Much of what this site offers a binder is polar: exposed backbone along its loops and charged side chains such as lysine and aspartate, with a tyrosine, a proline and a leucine among them. Water already satisfies polar groups well, so a binder has to replace it with well-placed partners.

The target is the N-terminal MTTase domain of the ribosomal protein uS12 methylthiotransferase RimO from Alkaliphilus oremlandii: MNVGFISLGCSKNLVVTEEIIGLFKSNHFNIVNKKEDAEIIVINTCGFIESAKQEAINTILEMAKLKNNKCKYLIVAGCLVQRYKKELEKAIPEVDLFISISEYKQIWKEIENLLD

The starting binder is a nanobody: QVQLVESGGGSVQAGGSLRLSCAASGYTDNIHYDGWFRQAPGKEREGVAALRRSRGSTYYADSVKGRFTVSLDNAKNTVYLQMNSLKPEDTALYYCAARTNARRDYLSEDYYHYWGQGTQVTVSA

Here is the predicted structure of the unmutated complex.
Amino acid sequence: MNVGFISLGCSKNLVVTEEIIGLFKSNHFNIVNKKEDAEIIVINTCGFIESAKQEAINTILEMAKLKNNKCKYLIVAGCLVQRYKKELEKAIPEVDLFISISEYKQIWKEIENLLD
Amino acid sequence: QVQLVESGGGSVQAGGSLRLSCAASGYTDNIHYDGWFRQAPGKEREGVAALRRSRGSTYYADSVKGRFTVSLDNAKNTVYLQMNSLKPEDTALYYCAARTNARRDYLSEDYYHYWGQGTQVTVSA
Repeated sequence: MNVGFISLGCSKNLVVTEEIIGLFKSNHFNIVNKKEDAEIIVINTCGFIESAKQEAINTILEMAKLKNNKCKYLIVAGCLVQRYKKELEKAIPEVDLFISISEYKQIWKEIENLLD
Repeated sequence: QVQLVESGGGSVQAGGSLRLSCAASGYTDNIHYDGWFRQAPGKEREGVAALRRSRGSTYYADSVKGRFTVSLDNAKNTVYLQMNSLKPEDTALYYCAARTNARRDYLSEDYYHYWGQGTQVTVSA
């Protein structure tokens, strides 16, 4: 399956995103650059300042449009989720899995459970 | 992008059987679940059965377990609801639905995005 990644905000998020990429590669997923070609899209968010929160929400909504095409799984992680998980779950049903920072040590287990 | 059309509704006496069909058209490759819902007069719409397309796993409301069976014909892109041992309480407008959301709440209508127009099932005593 093709997996696309979006890392928003700071360099700490990029390091976490690279770790998640490594988990997908070691499980034989194909990493793609074009989000329109991805069957799985992972967005790692930052949301402590208003501009980062707005960028994250806009990115999630844009990727949610791809759920009408090739995207089968939309996964959102990071500090925006840590702060707003319940509100985001209610507001954006197109997202299949929200992963807060506190859940990172079991992140692959959560992803495996989603993918079945 | 997905259109759903139900058929097979009608009138039947208690103890009888009906099979509902839900023909899907459009782009269906990203559908995770197909579901059947029903709404009896004066009641809220409720989930009846769901099927996960990836594995064919099925889920049922307690009120219909052992009597109803949901299935998928991939070649026809059609979902069926086989209803056996029908009771007057099964009288309702039946809807098929589909969702691209992969969350586990299988019978929650909040996760279903595509809906048919409904087909009436009437079960007389």

Residues are numbered sequentially along each chain, without an antibody numbering scheme. Every structure and binding effect here is computed, and none is measured. Each round mutates the reference, the best binder so far.

## Round 1: CDR1 and CDR2

Tyr27 goes to Asn and Arg52 to Lys. Tyr27 grazes target Asn68 and Asn69, while Arg52 hydrogen-bonds to the backbone of target Leu114 and forms a salt bridge with Asp116. Modelled binding drops, and no reliable pose emerges. Lysine keeps the charge but lacks arginine's broad hydrogen-bonding head, which may matter, though Asn27 could also contribute.

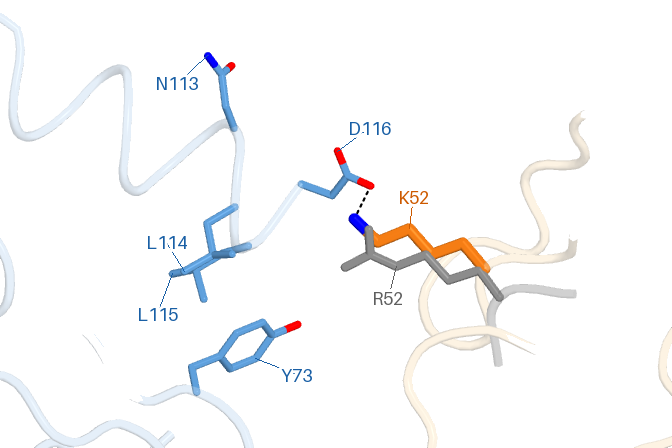
Arg52 to Lys near target Leu114 and Asp116, with the old side chain gray, the new one orange and target residues blue. Only one of the repeated predictions is pictured each time, with dashes for its possible hydrogen bonds; only those that persist from model to model count as bonds in the text.

## Round 2: Arginine 55 and serine 108

Arg55, salt-bridged to target Asp116, becomes Ser, and Ser108, with no steady contact, becomes Asn. Predicted affinity is gained, making this the reference. Ser55 only brushes Asp116 and Asn108 stays off the target. The contacts don't explain the gain, but this salt bridge appears dispensable.

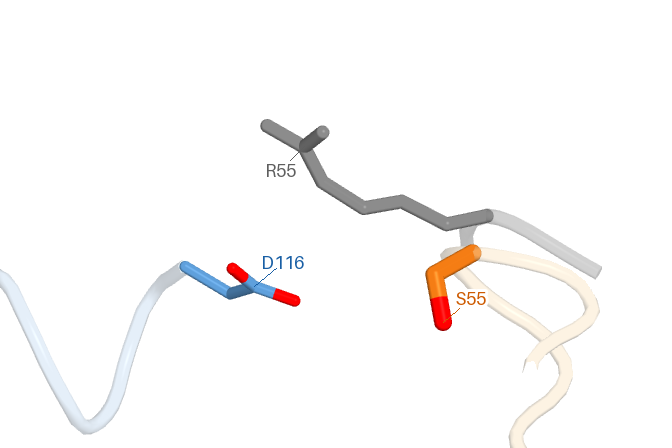
Arg55 to Ser beside target Asp116.

## Round 3: Two charge changes

Ser55, close to target Asp116, goes to Lys, and Arg103 to Asp. Arg103 hydrogen-bonds to the backbone of target Glu89, Ile92 and Val95 and rests against Glu89, Pro93 and Asp96. Against the reference, predicted binding is far inferior, with no dependable pose. Aspartate cannot donate to backbone carbonyls and would face acidic neighbors, making it the likelier culprit.

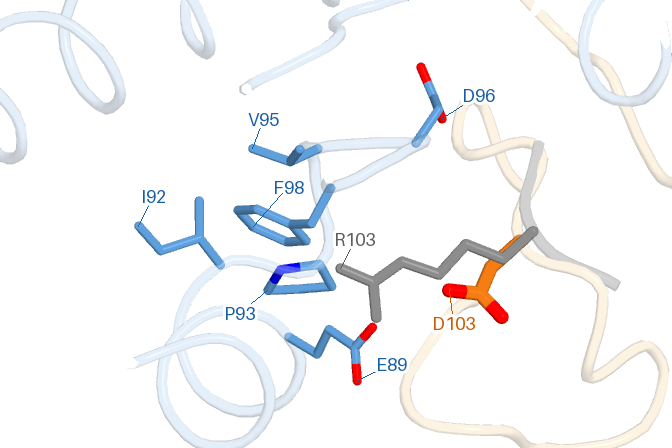
Arg103 to Asp, laid onto the earlier design's pose near target Glu89, Ile92, Val95 and Asp96.

## Round 4: All three loops

The mutations are Asp29 to Ser, His32 to Asn, Arg52 to Leu and Ala102 to Phe. On the target, Asp29 skims Lys72, His32 bonds to Lys72's backbone and lies against Tyr73, and Arg52 bonds to Leu114's backbone. Ala102 nestles against target Tyr73 and Asp96, making a backbone hydrogen bond to the latter.

Computationally, this binder compares very unfavorably and cannot be placed with confidence. Lost hydrogen bonds or crowding by phenylalanine could each be responsible.

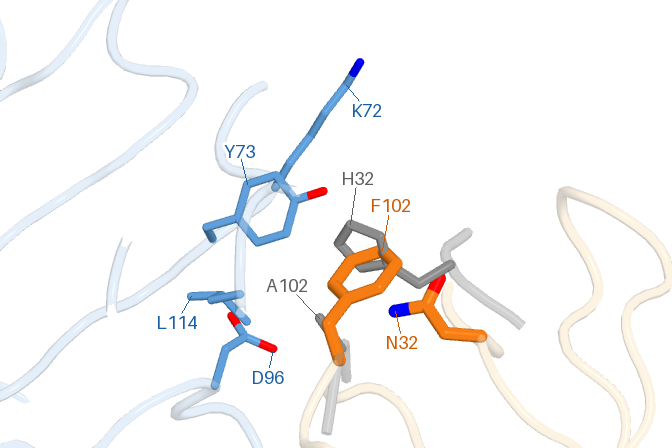
Ala102 to Phe and His32 to Asn near target Lys72, Tyr73 and Asp96.

## Round 5: Positions 34, 54 and 55

Asp34, without steady contact, becomes Thr. Ser54 and Ser55, both lightly touching target Asp116, become Asp and Arg. The set is predicted to reduce affinity sharply, leaving the pose uncertain. The starting binder accommodates Arg55, so suspicion falls on Thr34 or on repulsion between Asp54 and target Asp116.

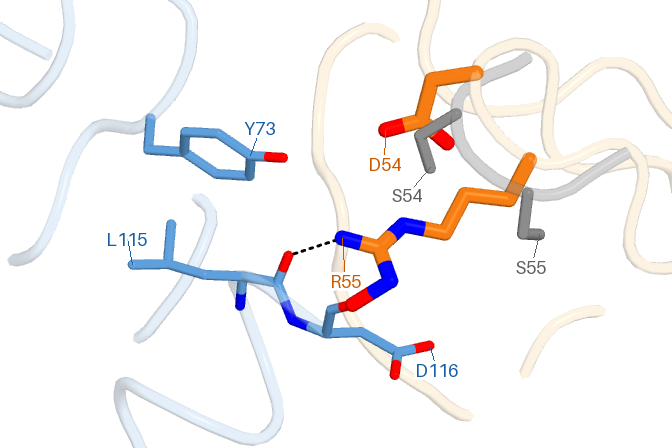
Ser55 to Arg and Ser54 to Asp near target Tyr73 and Asp116.

## Round 6: Four similar side chains

Asn30 goes to Asp, Arg52 to Lys, Thr100 to Ser and Tyr111 to Phe. Asn30 bonds to the backbone of target Lys67 and Asn69, and Arg52 to that of Leu114. Thr100's backbone bonds to target Lys67, and Tyr111 leans on Pro93.

Binding falls steeply in the model, and no convincing complex forms. Asp30 lacks asparagine's donor group and Lys52 recurs from round 1, but neither is isolated.

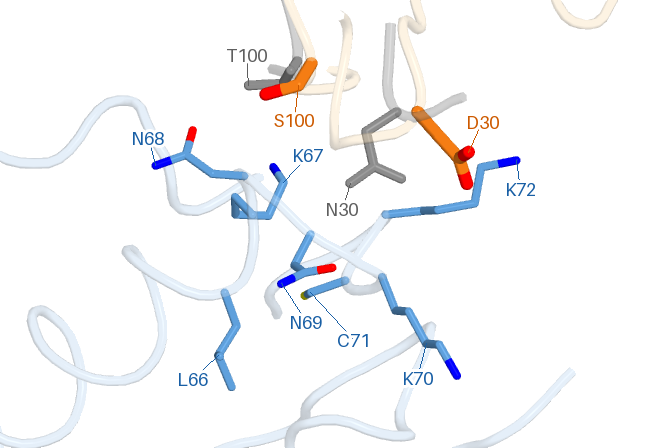
Asn30 to Asp and Thr100 to Ser, laid onto the earlier design's pose near target Lys67 and Asn69.

## Round 7: Positions 54, 105 and 109

Ser54, grazing target Asp116, becomes Glu. Asp105 to Glu and Glu109 to Pro alter residues with no lasting contact. Predicted affinity is neither gained nor lost, so the reference stays. Glu54 and Arg52 now hydrogen-bond to target Tyr73, and Tyr27 to the backbone of target Asn69. These bonds may only repay the cost of displacing water.

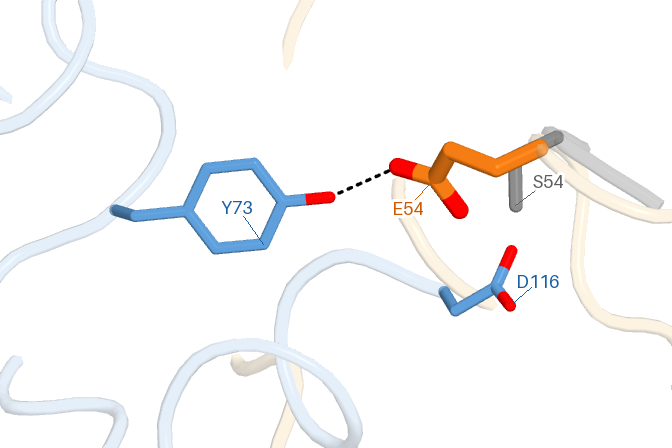
Ser54 to Glu near target Tyr73 and Asp116.

## Round 8: Positions 54, 100 and 113

Ser54 to Glu returns, alongside Thr100 to Leu and His113 to Asn. Ser54 brushes target Asp116, Thr100's backbone bonds to target Lys67, and His113 has no steady contact. Predicted binding is far superior, and this becomes the reference.

Glu54 and Arg52 bond to target Tyr73, Ser55 bonds to target Asp116, and Leu100 keeps the backbone bond. Since Glu54 came without a gain in round 7, Leu100 or the binder's Asn113 probably contributes, perhaps by settling CDR3.

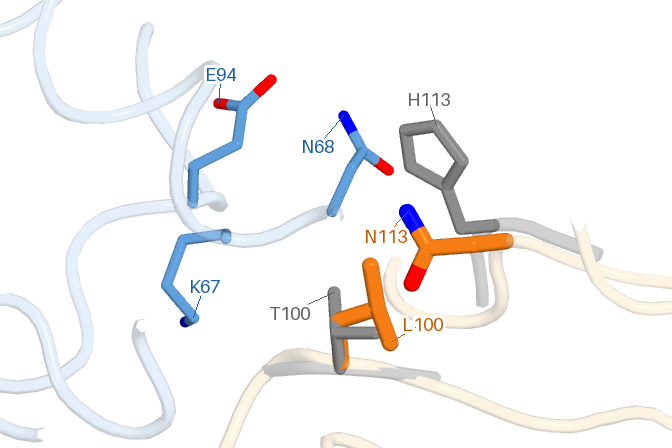
Thr100 to Leu and His113 to Asn, with target Lys67, Asn68 and Glu94.

## Round 9: Arginine 52 and asparagine 101

Arg52, which engages target Tyr73, Leu114 and Asp116, goes to Gly. Asn101, bonded to the backbone of target Pro93, goes to Gln. The variant compares very poorly in the computation and has no trustworthy pose. Glycine removes all of the arginine's side-chain contacts, a plausible cause, although the longer Gln101 may also fit badly.

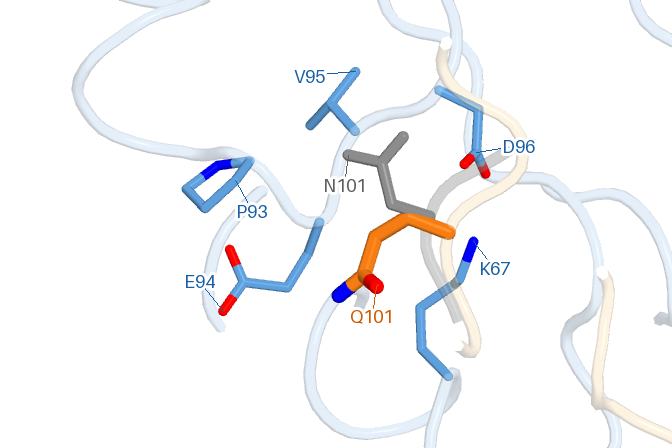
Asn101 to Gln near target Pro93 and Asp96.

## Round 10: Position 54 and the middle of CDR3

Glu54 becomes Asp, Asn101 Asp, Ala102 Arg and Arg103 Gln. Glu54 bonds to target Tyr73, while the other three line the target from Glu89 to Asp96, with Ala102 also against Tyr73. These mutations are expected to cut affinity heavily, and the pose is unresolved. Moving the arginine along by one position probably cannot preserve its backbone bonds, and Asp54 may fall short of Tyr73.

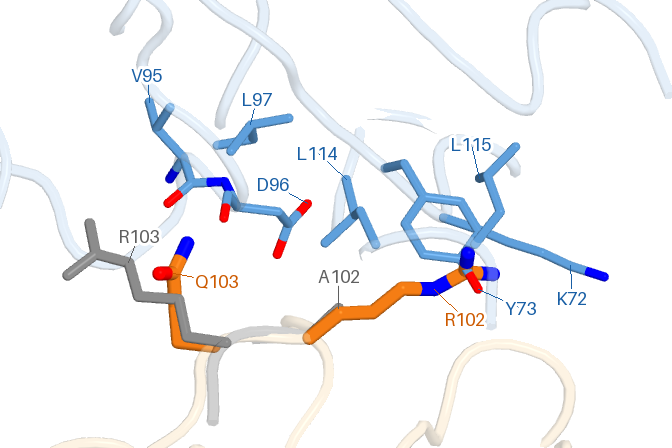
Arg103 to Gln and Ala102 to Arg, laid onto the earlier design's pose near target Tyr73, Val95 and Asp96.

## Round 11: Two aromatic substitutions

Tyr27, resting on target Asn69, goes to His. Arg103, bonded to the backbone of target Glu89, Ile92 and Val95, goes to Tyr. Modelled binding plunges, with no clear placement. Tyrosine likely cannot replace a charged group that donates in several directions, though His27 may share the blame.

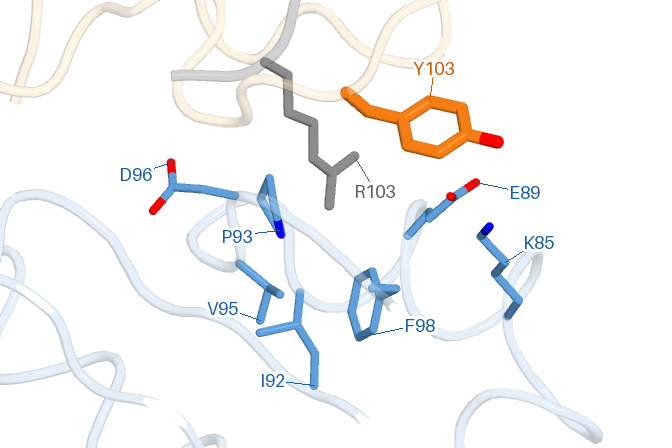
Arg103 to Tyr among target Glu89, Ile92, Val95 and Asp96.

## Round 12: Around the target's proline

Asp34, off the interface, becomes Met. Asn101 and Tyr111, respectively bonding to and lying on target Pro93, become Ser and Leu. Predicted affinity shows no real gain or loss, and the reference stands. Ser101 and Leu111 make only glancing contact, while Leu100 now presses on target Lys67. The old Pro93 contacts seem replaceable.

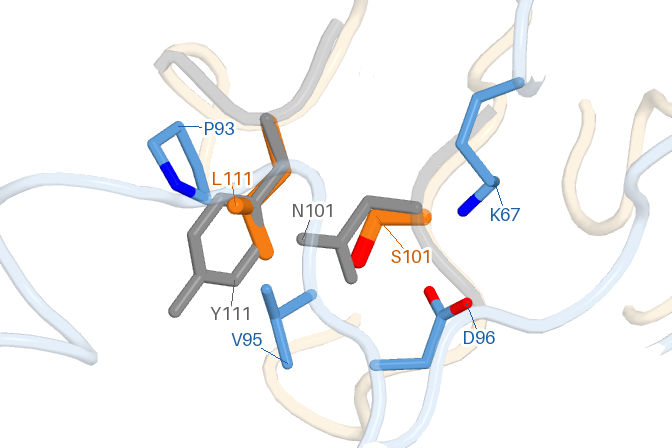
Asn101 to Ser and Tyr111 to Leu near target Pro93.

## Round 13: Four changes in CDR3

Arg99 to Gly and Leu107 to Phe change residues without steady contacts. Arg103 to Lys changes the partner of the target's Glu89, Ile92 and Val95 backbone, and Tyr111 to Leu a partner of Pro93. Predicted binding is inferior to the reference.

Lys103 loses the backbone bonds, suggesting that charge alone is insufficient. Glu54 sits near the like-charged target Asp116, and Arg52 and Ser55 lose their bonds to target Tyr73 and Asp116. New contacts from Ala102 to target Leu114 and Arg104 to target Asn113 apparently fail to compensate.

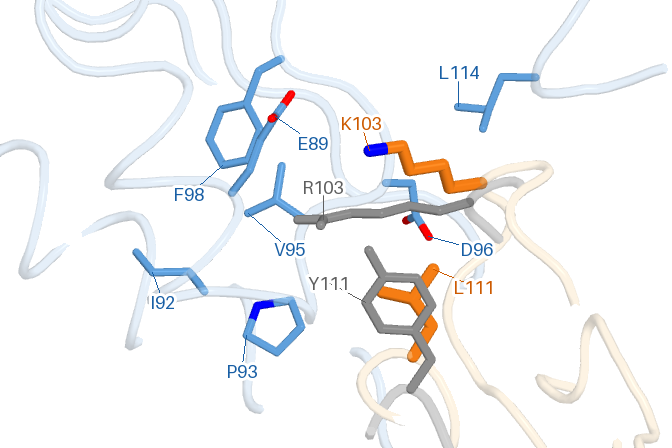
Arg103 to Lys and Tyr111 to Leu near target Glu89, Pro93 and Asp96.

## Round 14: Positions 34, 99, 101 and 111

Asp34 to Met, Asn101 to Ser and Tyr111 to Leu return, joined by Arg99 to Ser. Asn101 and Tyr111 contact target Pro93, and the other two have no steady partner. Computationally, this binder compares favorably and becomes the reference.

Ser101 and Leu111 again touch only lightly. Ala102 meets target Leu114 and Arg104 bonds to target Asn113, while Arg52 releases target Tyr73. Only Ser99 distinguishes this from round 12, so it earns the credit in this background. It makes no steady contact, and may instead let CDR3 shift while Arg103 stays anchored.

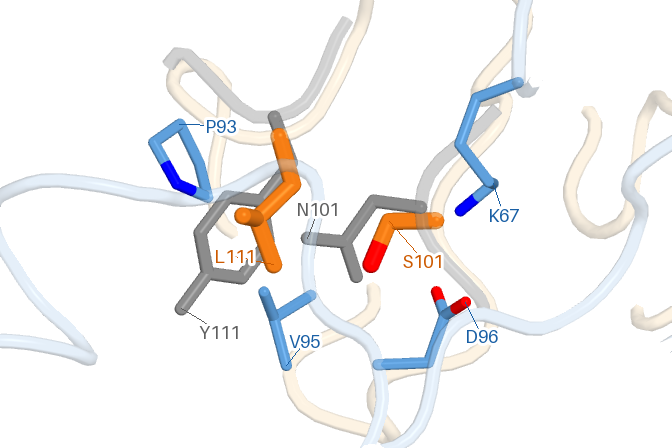
Asn101 to Ser and Tyr111 to Leu, with target Lys67, Pro93 and Asp96.

## Round 15: Branched side chains

Asn30 goes to Val, Leu100 to Ile and Ser101 to Thr. Asn30 bonds to the backbone of target Lys67 and Asn69, Leu100's backbone bonds to Lys67, and Ser101 skims Lys67, Pro93 and Asp96. The set is predicted to reduce affinity greatly.

Ile100 keeps its bond, Thr101 gains bonds to target Pro93 and Asp96, and Tyr27 settles on target Asn69. Val30, however, cannot hydrogen-bond through its side chain, the most visible explanation, although extra branching might also strain CDR3.

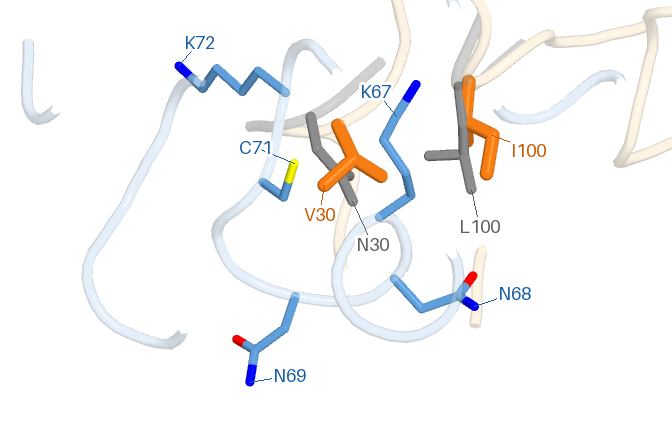
Leu100 to Ile and Asn30 to Val near target Lys67 and Asn69.

## What this target wants

The best design comes from round 14, with a confidently modelled interface and predicted binding far better than the start: QVQLVESGGGSVQAGGSLRLSCAASGYTDNIHYMGWFRQAPGKEREGVAALRRESGSTYYADSVKGRFTVSLDNAKNTVYLQMNSLKPEDTALYYCAASLSARRDYLNEDLYNYWGQGTQVTVSA

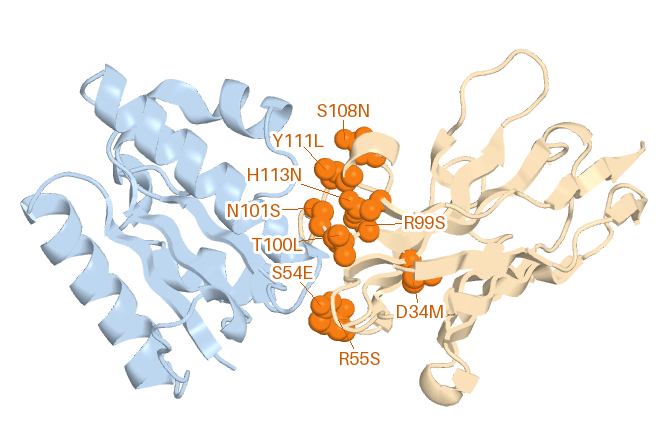
The final complex, with the target pale blue, the binder pale orange and side chains that differ from the start as orange spheres.

The predictions favor side chains that hydrogen-bond to the target's exposed backbone: Arg103 at Glu89, Ile92 and Val95, Arg52 at Leu114, Asn30 at Lys67 and Asn69, and His32 at Lys72. Every variant replacing one of these fares worse, though always with other mutations present.

Around those anchors, they favor a small Ala102 against target Tyr73, Asp96 and Leu114, Glu54 reaching target Tyr73, and Arg104 meeting target Asn113. Leu100 supplies a backbone bond to target Lys67, and serine suits positions 55, 99 and 101.

The changes to avoid, by these predictions, are lysine in place of the anchoring arginines, bulk at 102, aspartate at 54 or 103, and loss of the amide at 30.